Designing a minibinder against the transcriptional repressor NrdR

The site on NrdR poses a problem of mixed chemistry. Its helices expose a hydrophobic patch of valines, isoleucines and phenylalanine, bordered by arginines and acidic side chains. A binder has to cover the greasy part while giving nearby charges and backbone groups either a partner or access to water. All structures and binding effects described here are computed estimates, and only experiments could confirm them.

Target sequence: MRCPLCTCQDDKVVDSRAVKDGAGVRRRRECLNCGHRFSTYEGIVQAELKVKKRSGDIKDFDRDSLRMGIEKACWKRPHIDDEAIDQMVNKVISDIESKFEKIVPSRDIGFIVMKELKKLDEVAYVRFASVYKEFKDIDEFIEEIRSLGGGANRQ

Starting binder, 72 residues: MRVRLGRMSENIYYAVYETSEGERFVQFLFRIRGGFRPSPELYEVEDEEDLERLIRDPEFRALGERQLRELQ

The starting model lays four binder strands and their loops against the target helices. Each step is compared with the template, meaning the best design up to that point.

1. Arg33Pro makes no appreciable difference in silico. This binder loop position has no steady contact with the target as either arginine or proline. The loop appears to tolerate both the lost charge and the stiffer backbone, and the starting design remains the template.

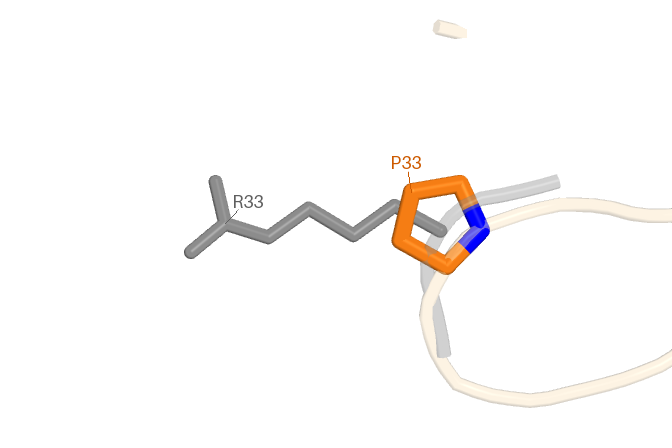
Arg33Pro, with the old side chain in gray and the new one in orange; target residues, blue in these close-ups, are too distant to be drawn here. Dashes in these pictures mark polar contacts in a single prediction; the text follows the consensus of the predictions, so the two can differ.

2. Tyr13Phe and Phe36Leu together outperform the template in silico. On the binder's second strand, residue 13 loses its hydroxyl and keeps its contact with target Ile138. On the fourth strand, Phe36 lies against target Phe135, Asp137, Ile138 and Phe141. The smaller Leu36 keeps the last three contacts and forms a backbone-to-backbone hydrogen bond with Phe135. Elsewhere, binder Pro38 gains contact with target Phe135 and binder Met1 gains a backbone hydrogen bond to target Glu122, while binder Gln27 stops touching target Phe141. Leucine may let the two backbones approach more closely, and phenylalanine may suit a nonpolar neighbor better than tyrosine, but neither edit is tested alone. Both go into the new template.

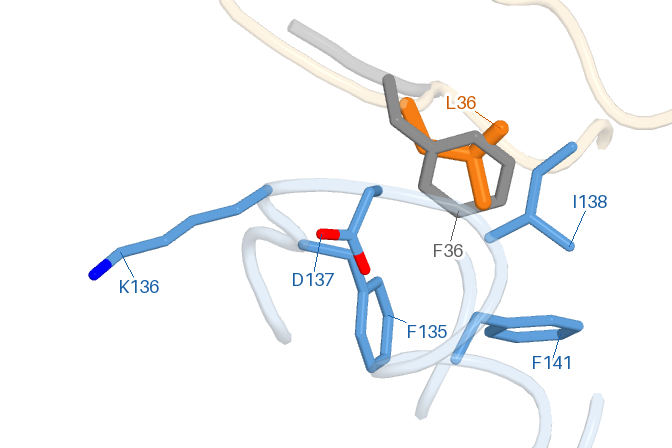
Phe36Leu with target Phe135, Lys136, Asp137, Ile138 and Phe141.

3. Val3Tyr underperforms the template in silico. Val3, on the binder's first strand, sits against target Ile142, Ile145 and Arg146 and makes a backbone hydrogen bond to that arginine. Tyrosine keeps the isoleucines but loses both interactions with Arg146, although binder Leu29 picks up target Ile138. The large ring probably keeps the strand from seating as it does with a compact, branched residue. Valine stays.

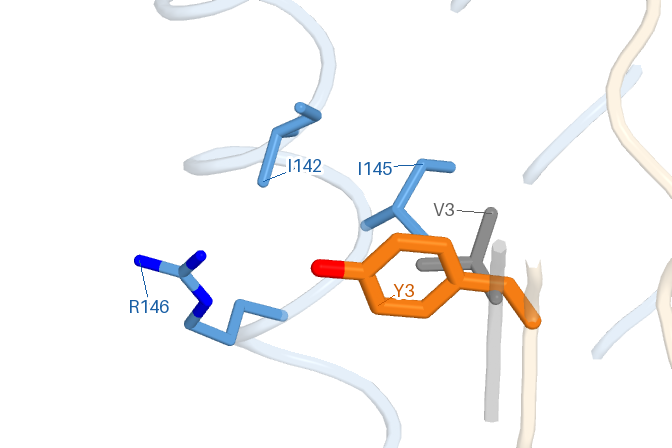
Val3Tyr beside target Ile142, Ile145 and Arg146.

4. With Ser20Asn, the design runs level with the template. Serine in this binder loop makes two hydrogen bonds with target Glu122, one involving backbone, and asparagine reproduces both. Either small polar residue seems able to serve the carboxylate, and the edit is not kept.

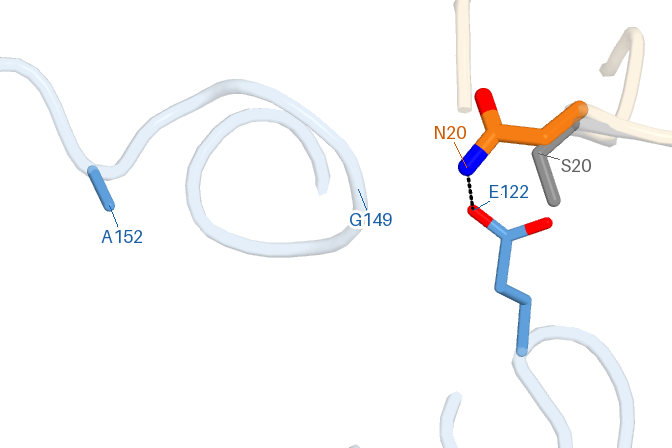
Ser20Asn with target Glu122, Gly149 and Ala152.

5. Glu21Asp plus Leu42Met leaves the prediction about where it is. Binder residue 21 stays acidic and has no lasting target contact in either form. Leu42, in another binder loop, rests on target Val126 and Arg127, and methionine also reaches Val123. That longer reach brings no evident benefit in this pair, so neither edit is carried forward.

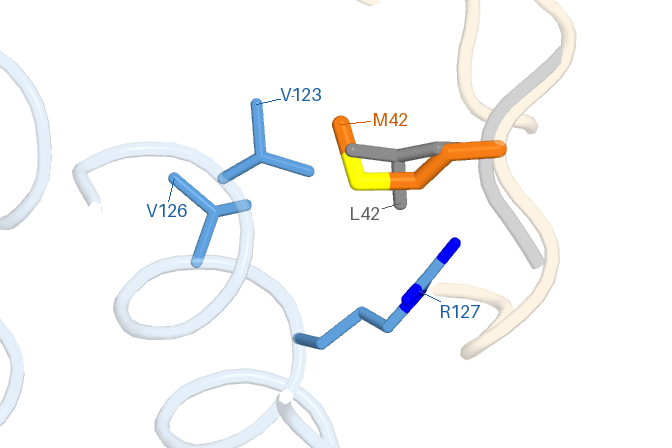
Leu42Met against target Val123, Val126 and Arg127.

6. Leu5Ile performs on a par with the template. On the binder's first strand, leucine touches target Ile138, whereas isoleucine touches both Ile138 and Ile142. Binder Val3 meanwhile loses its own contact with Ile142, so the hydrophobic coverage looks redistributed more than enlarged. The template keeps Leu5.

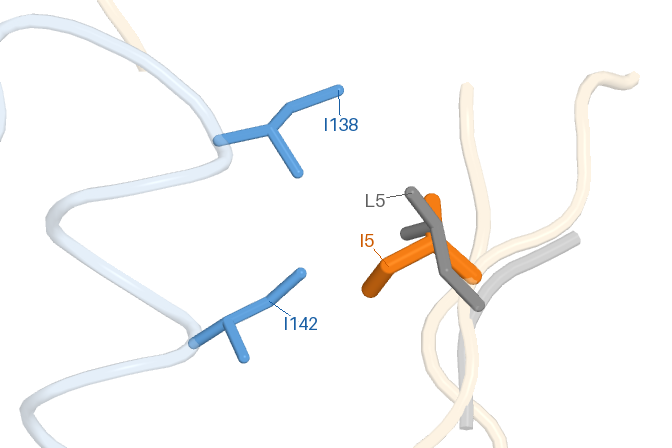
Leu5Ile next to target Ile138 and Ile142.

7. Leu36Pro gives a design that underperforms in silico. Proline lies against target Phe135, Lys136, Asp137 and Ile138, but lacks leucine's backbone hydrogen bond with Phe135 and its contact with Phe141. Binder Pro38 also loses touch with target Phe135. Proline has no amide hydrogen to donate and fits poorly in most strands, which plausibly explains why it cannot preserve this backbone pairing. Leu36 is retained.

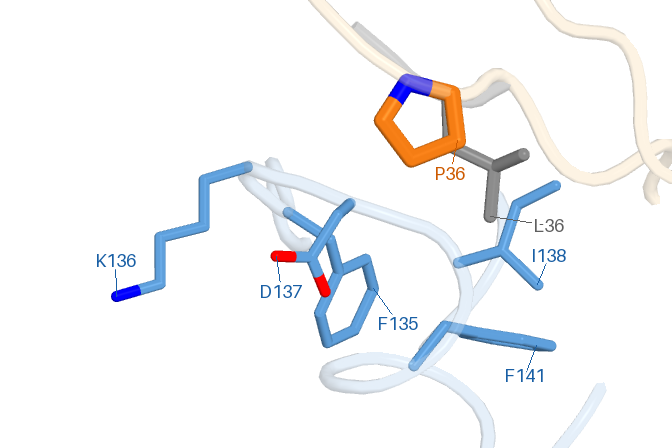
Leu36Pro among target Phe135, Lys136, Asp137, Ile138 and Phe141.

8. Tyr17Leu outperforms the template in silico. Tyrosine on the binder's second strand contacts target Val126 and Ile145, while leucine contacts only Ile145. At the same time, binder Met1 gains contact with target Ile145 and a backbone-to-backbone hydrogen bond with target Leu148. A reasonable inference is that removing the bulky ring lets the binder's N-terminus settle against the end of the target helix. A residue can thus touch less of the target while the design as a whole improves. Leu17 joins Phe13 and Leu36 in the template.

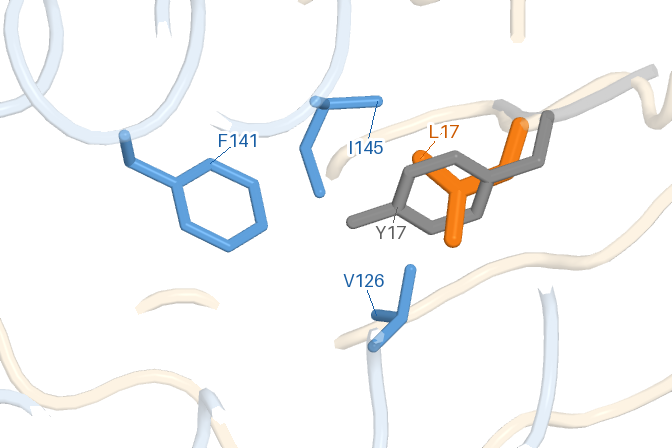
Tyr17Leu with target Val126, Phe141 and Ile145.

9. Val3Ile roughly matches the new template. Isoleucine keeps valine's contacts with target Ile142, Ile145 and Arg146, and its extra carbon extends to Phe141. Unlike tyrosine, it preserves the branched aliphatic shape that seems to fit here, but the added contact yields no predicted advantage and Val3 remains.

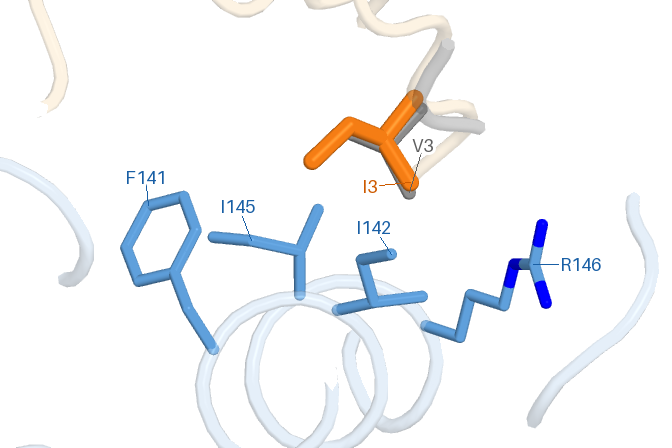
Val3Ile facing target Phe141, Ile142, Ile145 and Arg146.

10. Combining Arg2Lys with Val3Ile produces no clear change. Binder Arg2 has no stable target partner, and lysine, with the same charge, only grazes target Ile145. Binder Ile3 again adds target Phe141. Since Val3Ile alone is neutral, the lysine appears to contribute little, and neither edit is adopted.

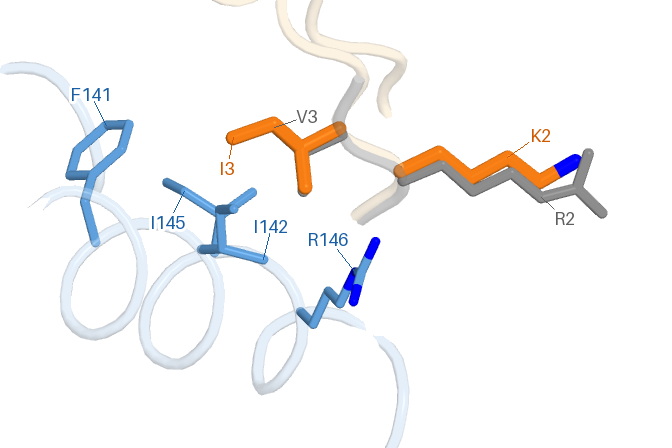
Val3Ile and Arg2Lys with target Phe141, Ile142, Ile145 and Arg146.

11. Val3Ile with Arg7Gln comes out about even with the template. Binder Ile3 makes the same contacts as in the previous two steps. Further along the first strand, residue 7 has no steady hold on the target as arginine or glutamine, so its charge seems dispensable to the modelled interface. The template is unchanged.

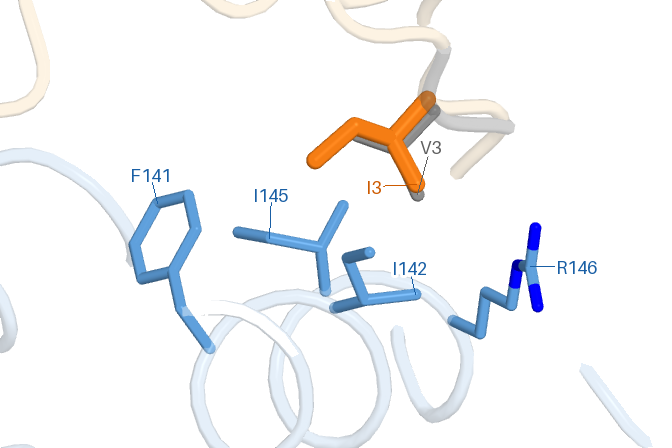
Val3Ile near target Phe141, Ile142, Ile145 and Arg146.

12. Leu5Val neither outperforms nor underperforms in silico. Valine keeps leucine's contact with target Ile138 and adds Ile142, and binder Leu36 gains packing against target Phe135. Leucine, isoleucine and valine therefore look interchangeable at binder position 5, where leucine stays.

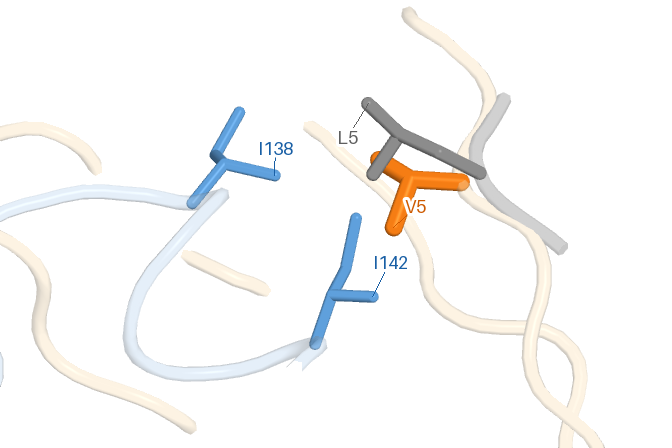
Leu5Val alongside target Ile138 and Ile142.

13. After Leu68Tyr, the computed result is essentially the same. The position belongs to the binder's second helix, and neither side chain engages the target consistently. The aromatic ring presumably has nothing to add to the interface from there, and the edit is dropped.

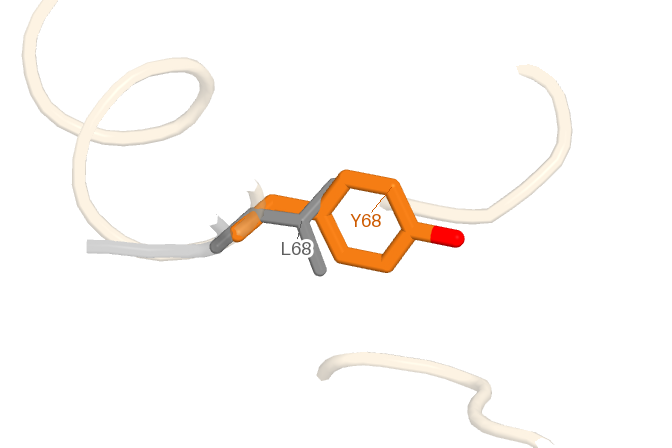
Leu68Tyr, with no target residue near enough to be drawn.

14. Leu29Lys underperforms the template by a wide margin in silico. Leu29, on the binder's third strand, lies against target Phe141 in the hydrophobic patch. The lysine variant cannot be placed reliably on the target, so its contacts are unknown. The likely cause is the cost of burying a charged amine against a nonpolar surface with no counter-charge. Leu29 is kept.

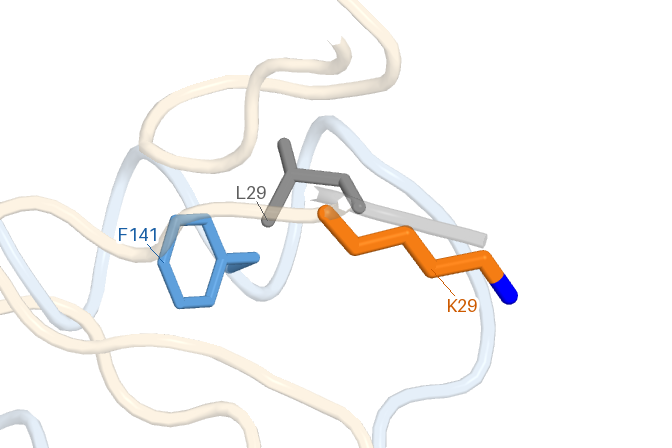
Leu29Lys with target Phe141, the variant overlaid on the template's pose.

15. Ile32Arg holds level with the template. Binder residue 32 is also on the third strand, but neither isoleucine nor arginine makes persistent target contact. The edit is not kept. Comparison with step 14 suggests that the price of swapping a hydrophobic residue for a charged one depends on whether it meets the patch.

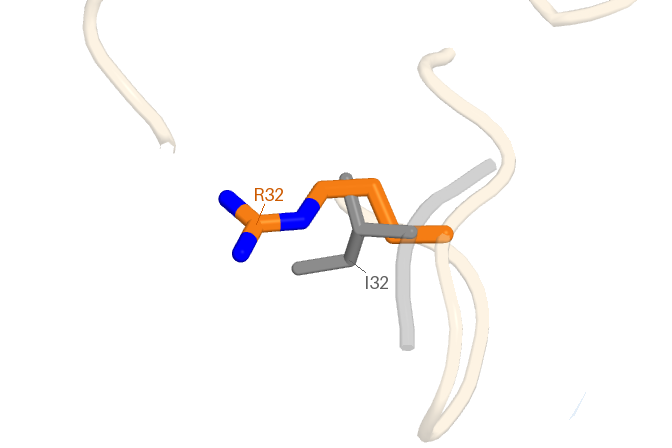
Ile32Arg, with no target residue within drawing distance.

16. Gly34Tyr and Pro38Phe together underperform severely in silico. Binder Gly34, in a loop, brushes target Phe135, whereas tyrosine finds no steady partner. On the fourth strand, Phe38 touches the same target residues as proline: Ser130, Phe135 and Phe141. Further away, binder Leu29 shifts from target Phe141 to Ile138, binder Leu17 loses target Ile145, and binder Met1 loses its backbone bond with target Leu148. The larger residue 38 may displace the sheet, or the loop may need glycine's flexibility. The pair does not separate these explanations, and both edits are discarded.

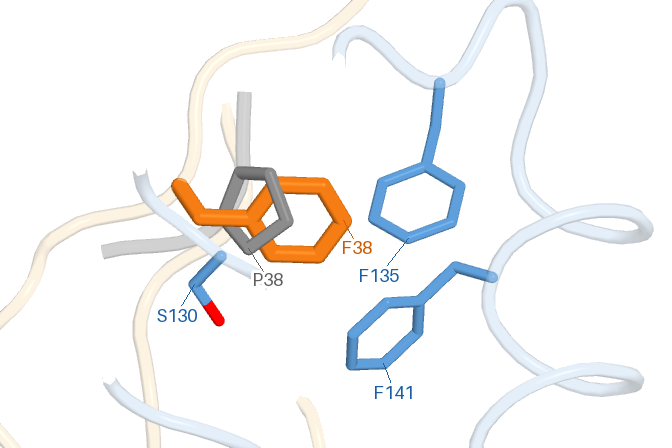
Pro38Phe against target Ser130, Phe135 and Phe141.

17. The Glu23Trp variant underperforms in silico. Glu23, on the binder's third strand, forms a salt bridge with target Arg77, and tryptophan replaces it with no stable contact. Binder Met1 also loses its backbone bond with target Leu148, and binder Leu42 loses target Val126. This edge of the site appears to reward a complementary charge over hydrophobic bulk, so the glutamate stays.

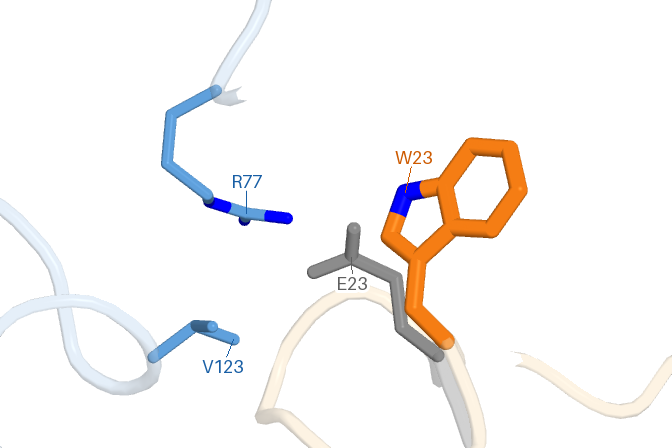
Glu23Trp with target Arg77 and Val123.

18. Phe25Arg with Leu29Met greatly underperforms the template in silico. On the binder's third strand, Phe25 covers target Val123, while arginine gives up that contact and brings a positive charge close to target Arg77. Binder Met29 still touches target Phe141, as leucine does. Binder Leu17 loses target Ile145, and new contacts from binder Thr19 to target Glu122 and binder Leu36 to target Phe135 do not compensate. Repulsion and lost packing at position 25 are the likelier explanation, although the methionine is not tested alone and may contribute. Neither edit is retained.

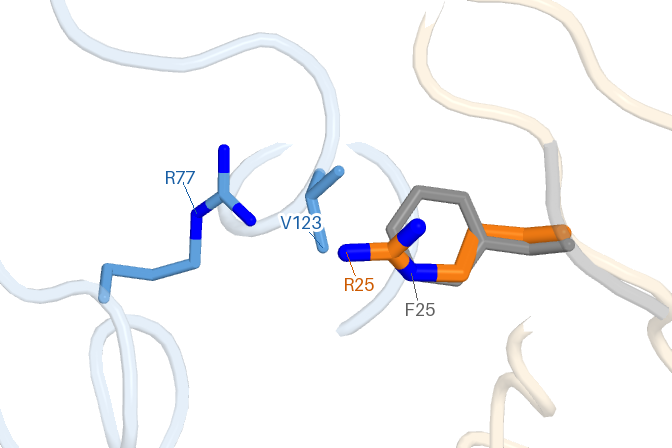
Phe25Arg with target Arg77 and Val123.

The best design is the template from step 8, carrying Tyr13Phe, Tyr17Leu and Phe36Leu. It far outperforms the starting binder in silico, and its interface is predicted with confidence.

Final sequence: MRVRLGRMSENIFYAVLETSEGERFVQFLFRIRGGLRPSPELYEVEDEEDLERLIRDPEFRALGERQLRELQ

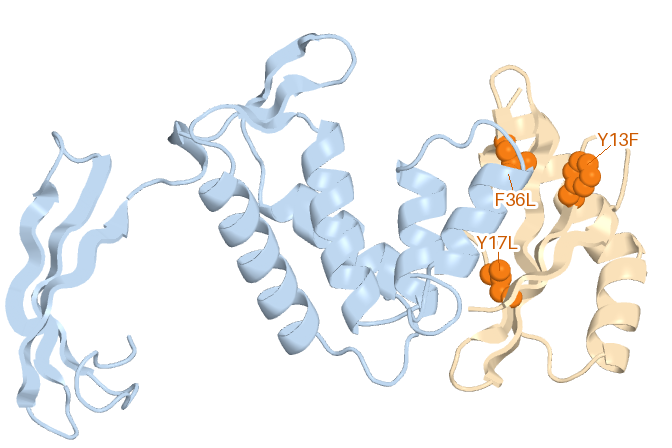
The final complex, with the target in pale blue, the binder in pale orange and the side chains that differ from the start as orange spheres.

For this target, the predictions favor a hydrophobic binder face of mostly moderate-sized side chains. Binder Val3, Leu5, Phe13, Leu17, Leu29 and Leu36 cover target Ile138, Phe141, Ile142 and Ile145. Position 3 accepts valine or isoleucine, position 5 takes either of those or leucine, and position 17 does better with leucine than tyrosine. Phe13 and Leu36 are supported as a pair. Binder Phe25, Pro38, Pro40 and Leu42 extend the cover over the target helix that runs through Val123 and Val131.

Around that face, the favored models keep specific polar partners. Binder Met1 and Leu36 pair backbones with target Leu148 and Phe135, respectively. Binder Glu23 meets target Arg77, serine or asparagine at binder position 20 bonds to target Glu122, and binder Gln27, which is never varied, bonds to target Ser130.

The predictions disfavor lysine at binder position 29, proline at 36, tyrosine at 3 and tryptophan at 23. They also argue against arginine at 25 and aromatic residues at 34 and 38, though that evidence comes from paired edits. Extra side-chain contacts alone bring little in these models, which favor a sheet that sits snugly on the patch with its backbone hydrogen bonds and salt bridge intact.